The target was the phage tail assembly protein from Bradyrhizobium.

Target sequence: MADGENLNGTAAEPKPAAAPDDKIRITLDKQVVAHGEKISELVFREPTGADIEAAGVPATIDFSVDPPRIAFNQREMSAMMVQLAGVPPSTIKNLSSQDWINAAWRLSRFFVPRLTI

Starting nanobody (VHH), numbered sequentially along the chain: EVQLVESGGGVVQPGGSLRLSCAASGFTISLVNMYWYRQAAGIERELIARISKEGGTTYVDSVKGRFTISRDNSENTMYLQMNSLRAEDTGLYYCAKYEWDYDDFRFELIWGQGTLVTVSS

Nothing was measured in the lab: every structure was predicted, and each effect was called from the computed interface.

Step 1 tried G26A+F27L+V32G+Y98F, which made the nanobody a poorer predicted binder than the starting design. Binder V32 in CDR1 had rested against target F63, and Y98 in CDR3 against target P67 and P68, while G26 and F27 only grazed the target's C-terminal tail. Glycine removes the side chain that met F63, a plausible cost, but the variant could not be placed reliably and no single mutation could be blamed.

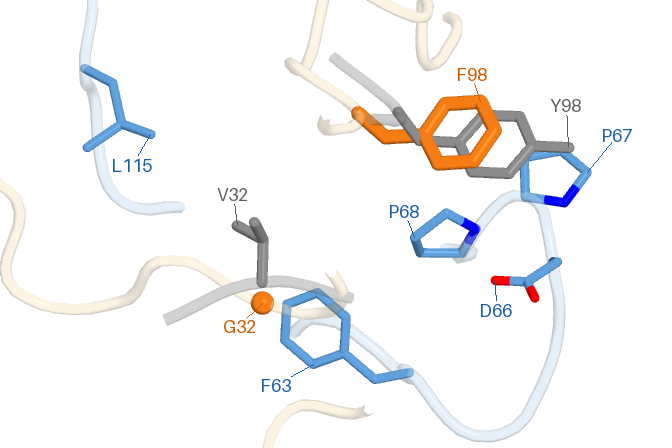
Y98F and V32G near target F63, P67 and P68, with old side chains in gray, new ones in orange and target residues in blue. Each close-up shows one of several predicted models, with close polar atoms joined by dashes; only those that persist from model to model count as bonds in the text.

When L31W+W100D+F105I+F107L was introduced in step 2, predicted binding weakened sharply. In the starting design, binder L31 touched target L115, and three CDR3 aromatics covered a largely nonpolar surface: W100 on target I70, W105 and V112, F105 on target W105 and R106, and F107 on target I61, P68, R69 and I70. No dependable pose emerged. Removing all three rings and putting a charge in their midst probably suited that surface badly.

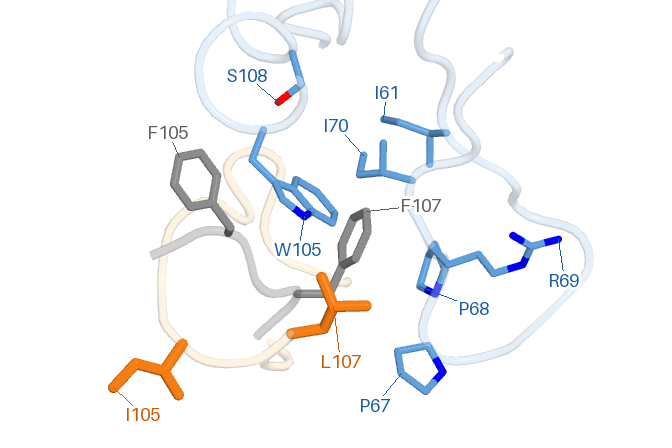
F107L and F105I, with the variant laid onto the earlier pose, near target I61, P68, I70 and W105.

In the G26N+T28V+R50S+Y98V variant of step 3, the modelled association with the target was far weaker than in the starting design. Binder R50 had formed a salt bridge with target D66, which serine cannot make, and valine offers the target's prolines much less surface than Y98 did. Binder G26 and T28 had been peripheral. The new pose was uncertain, so these were only possible causes.

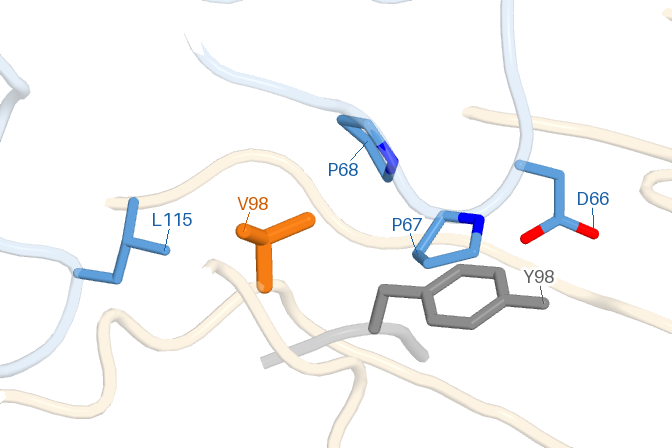
Y98V beside target D66, P67 and P68.

Step 4 was R50P alone, and relative to the starting design, predicted binding deteriorated. The model gave no trustworthy placement. Proline cannot replace the arginine's charge pairing with target D66 and may also distort the binder's strand, so either effect could have contributed.

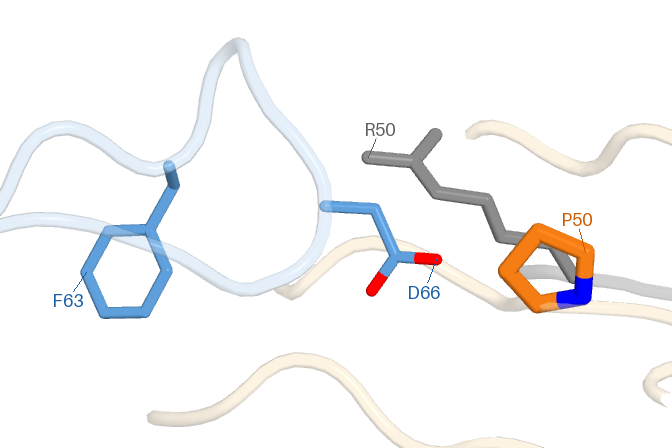
R50P beside target F63 and D66.

Y102F, in step 5, was notable for leaving predicted binding about where it was. Binder Y102 had lain against target R109, V112 and R114 and hydrogen-bonded to the backbone of V112 and P113. Phenylalanine kept only the R109 contact, which suggested that the hydroxyl and those bonds added little. The starting design remained the current lead.

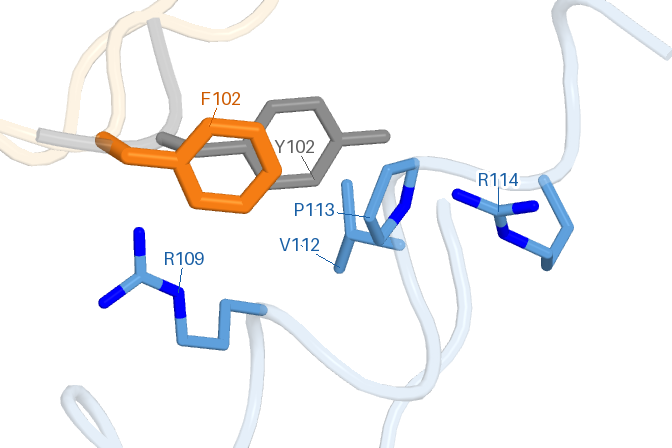
Y102F among target R109, V112, P113 and R114.

In step 6, E99Q boosted predicted binding. Binder E99 had no stable partner, whereas glutamine hydrogen-bonded to the backbone of target I117. That residue ends the target chain, so exchanging a negative charge for an amide may also have eased repulsion from the terminal carboxylate. This variant became the current lead.

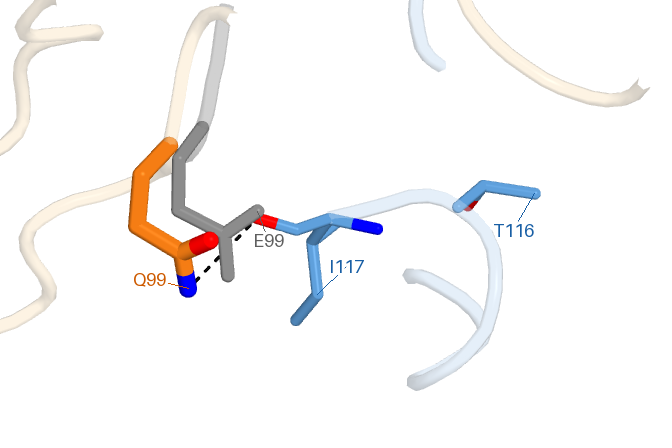
E99Q beside target T116 and I117.

Relative to the current lead, K53R+Y102F+F105V+F107W made the nanobody a better predicted binder in step 7. Binder R53 stayed on target F63, and V105 on target W105. Binder F102 added target V112 to the R109 and I117 contacts that tyrosine made in the lead. Binder W107 kept target I61, P68 and I70, traded R69 for P67, and hydrogen-bonded to the P68 backbone. Better nonpolar packing may have helped, though no mutation was isolated. All four were carried forward.

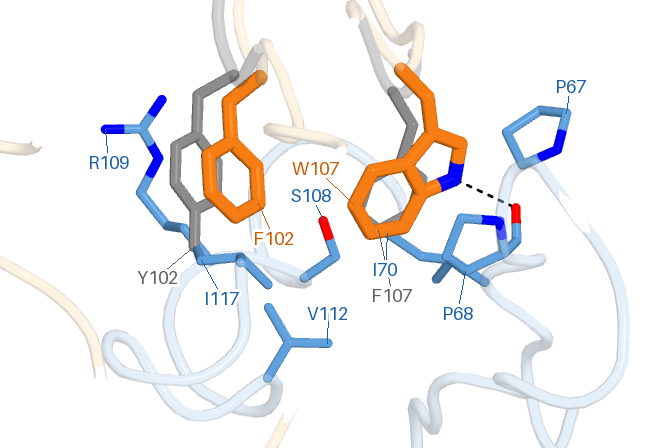
F107W and Y102F with target P67, P68, I70, R109, V112 and I117.

When W100L+D103K was introduced in step 8, computed binding weakened. Leucine retained the tryptophan's contacts with target I70, W105 and I117, including the main-chain hydrogen bond to I117. Binder D103 had just brushed target R109, and lysine found no lasting partner. The contacts explained little, although a positive charge near that arginine could have been unfavorable.

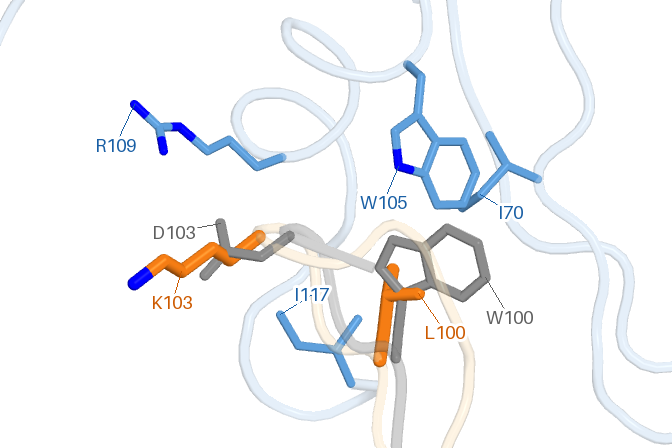
W100L and D103K with target I70, W105, R109 and I117.

In the R106K variant of step 9, the predicted interaction was about as strong as in the current lead. Neither side chain at binder position 106 engaged the target steadily, and the charge was conserved. The mutation was not kept.

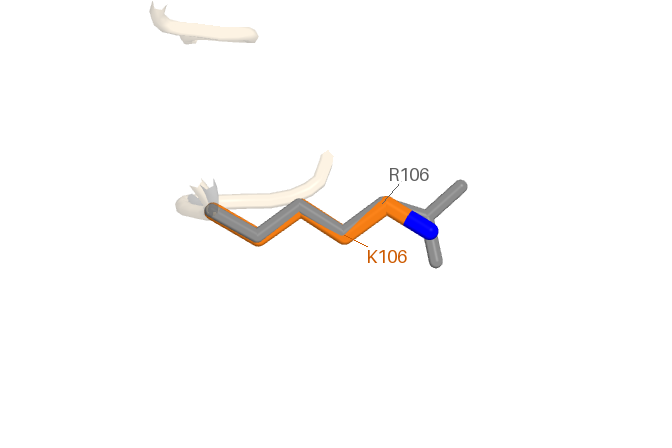
Binder mutation R106K, with no target residue close enough to draw.

Step 10 was T28I+N33M+K97M+Q99V, and against the current lead, predicted binding deteriorated greatly. Binder N33 had sat against target F63 and hydrogen-bonded to both its backbone and target D66. Binder T28 had shared a main-chain hydrogen bond with target L115, while K97 and Q99 lay at the fringe of target I117. The variant had no reliable pose. Making four polar side chains nonpolar may have left nearby polar groups on the target without partners.

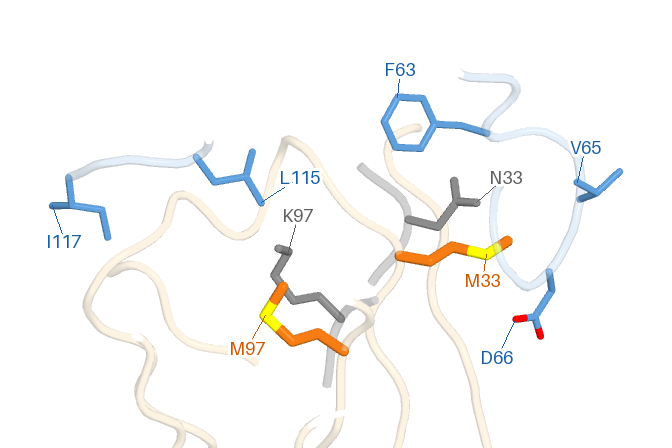
N33M and K97M near target F63, D66, L115 and I117.

E54D+R106K, in step 11, was of interest in that it hardly moved predicted binding. Both mutations preserved charge, and neither binder position had a consistent target contact before or after. The current lead stood.

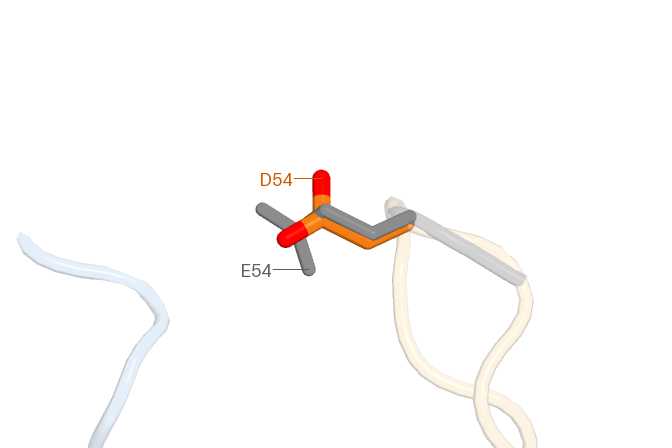
E54D, with no target residue near enough to be shown.

In step 12, Q99E+W107F, a return to two starting residues, greatly reduced predicted binding. Binder F107 still covered target I61, P68 and I70 and regained R69, but lost P67 and the hydrogen bond to P68. Glutamate lost the light touch on target I117, binder W100 lost its main-chain bond to that residue while gaining target V112, and binder L31 and V32 came off target T116. This loosening of the tail fitted repulsion between E99 and the target's C-terminus, though the step did not separate the two mutations.

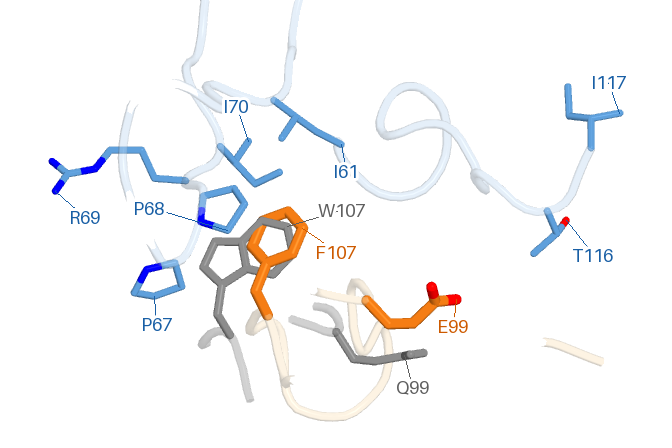
W107F and Q99E with target I61, P68, I70, T116 and I117.

Compared with the current lead, Y98V made the nanobody a far poorer predicted binder in step 13. The tyrosine had lain across target D66, P67 and P68, while valine scarcely reached the prolines. The effect spread to CDR1: binder T28 lost its bond to target L115, V32 its packing against target F63, and N33 its bond to the F63 backbone, although L31 gained contact with L115. Aromatic rings stack well on proline, and this one probably helped seat the neighboring loop too.

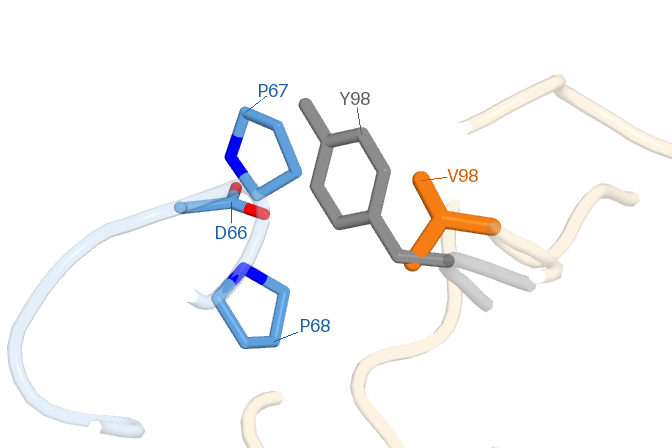
Y98V against target D66, P67 and P68.

When N33Y+W107L was introduced in step 14, modelled binding fell steeply, and the pose shifted. Binder Y33 touched target D66 but made neither of the asparagine's hydrogen bonds, and L107 reached only target P67. Binder V32 left target F63 and W100 lost its bond to target I117. New contacts from W100 to target R69 and from F102 to target I70 evidently did not compensate. Extra bulk at 33, reduced coverage at 107, or both may have unseated the binder.

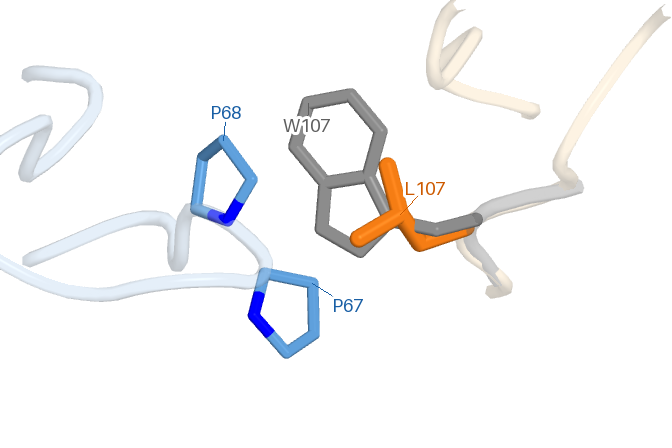
W107L near target P67 and P68, with the old binder laid onto the new pose.

In the T28V+R53V variant of step 15, predicted binding was about as strong as in the current lead. Binder V28 kept the hydrogen bond to target L115, which uses only main-chain atoms, and added some packing there. Binder V53 met target F63 as arginine had, suggesting that this contact did not need a charge. Neither mutation was adopted.

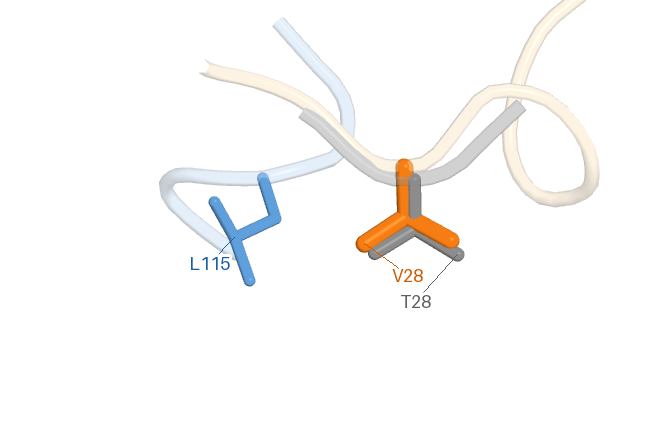
T28V beside target L115.

Step 16 was W100V+W107F, and relative to the current lead, predicted binding improved. The smaller V100 kept target W105 and I117 but gave up I70 and the main-chain bond to I117. Binder F102 now reached target I70 and W105, binder K97 hydrogen-bonded to the I117 backbone, and F107 lay against target I61, P68, R69, I70 and W105. Trimming the two tryptophans may have let the phenylalanines settle onto this surface. Since W107F was acceptable here, Q99E looked the likelier cause in step 12, though the residue at 100 differed. This variant became the current lead.

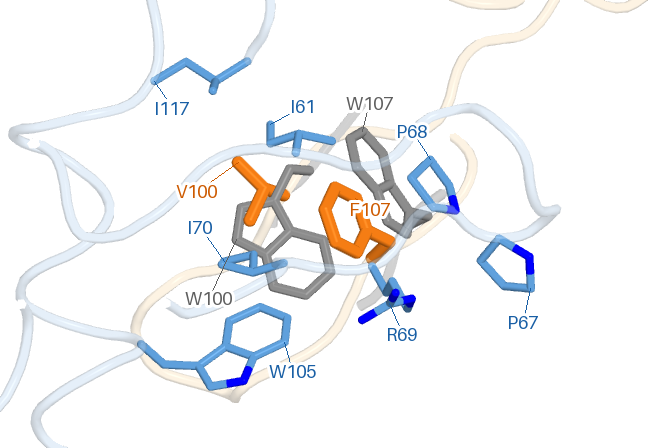
W107F and W100V with target I61, P68, R69, I70, W105 and I117.

D101S, in step 17, merited a look for having little effect on computed binding. Aspartate and serine alike only skimmed target W105, so the charge at this binder position appeared dispensable. The current lead was retained.

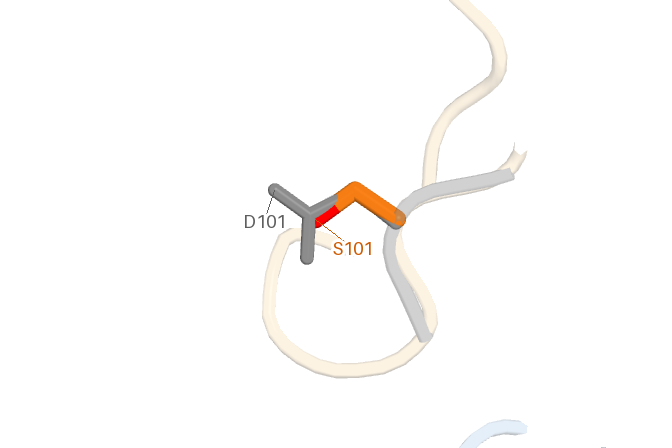
D101S, with no target residue within drawing range.

In step 18, F102L+D103E strongly reduced predicted binding. Binder F102 had been nestled among target I70, W105, S108, R109, V112 and I117, whereas leucine made only glancing contact with R109 and I117. Binder D103 had formed salt bridges with target R106 and R109, and glutamate held neither despite its equal charge. Binder F107 also lost target W105. Shape and reach seemed to matter here, though the share of each mutation was unknown.

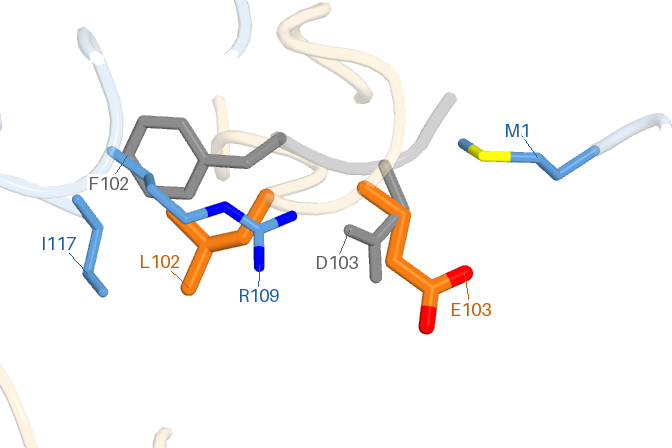
F102L and D103E near target R109 and I117, with the old binder laid onto the new pose.

Relative to the current lead, T28V+N33T+R53Y+V105F made the nanobody a poorer predicted binder in step 19. Binder V28 kept its bond to target L115, Y53 stayed on target F63, and F105 spread from target W105 to N102 and R106. Binder T33, however, lost the hydrogen bond to the F63 backbone and hardly touched that residue. This was the clearest local loss, but with four mutations it remained only a suspect. The variant was dropped.

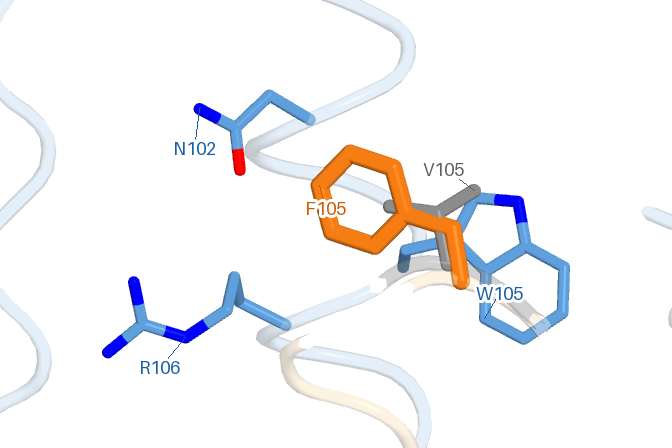
V105F beside target N102, W105 and R106.

The best design overall was the lead from step 16, carrying K53R+E99Q+W100V+Y102F+F105V, with position 107 back at its original phenylalanine. It was predicted to bind far better than the starting design, and its interface was modelled with moderate confidence.

Final sequence: EVQLVESGGGVVQPGGSLRLSCAASGFTISLVNMYWYRQAAGIERELIARISREGGTTYVDSVKGRFTISRDNSENTMYLQMNSLRAEDTGLYYCAKYQVDFDDVRFELIWGQGTLVTVSS

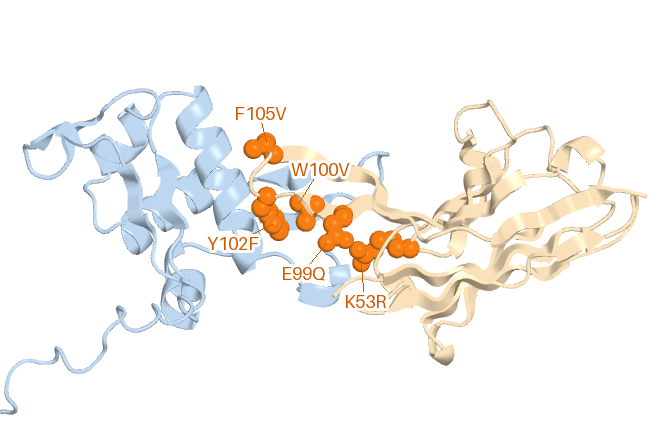
The whole final complex, with the target in pale blue, the binder in pale orange and side chains that differ from the start as orange spheres.

The predictions favored a binder that held three parts of this target. Along the target stretch from I61 to I70, they favored aromatic rings at binder 98 and 107, with Y98 on the two prolines, supported by nonpolar V32 on target F63, the N33 amide bonded to the F63 backbone, and Y35 and positively charged R50 paired with target D66. On the target helix around W105, they favored a ring at binder 102, compact valines at 100 and 105, and the short acid D103 facing target R106 and R109. At the target's tail, they favored neutral glutamine at binder 99, with K97 and the main chain of residue 28 supplying hydrogen bonds.

Single mutations supported the choices at binder 50, 98 and 99, while the rest were inferred from combined mutations and contacts. Binder positions 28, 53, 54, 101 and 106 tolerated some change. The predictions disfavored valine at 98, proline at 50 and glutamate at 99 and, less directly, replacing N33, shrinking the rings at 102 or 107 to leucine, placing an acid at 100, or lengthening or reversing the charge of D103.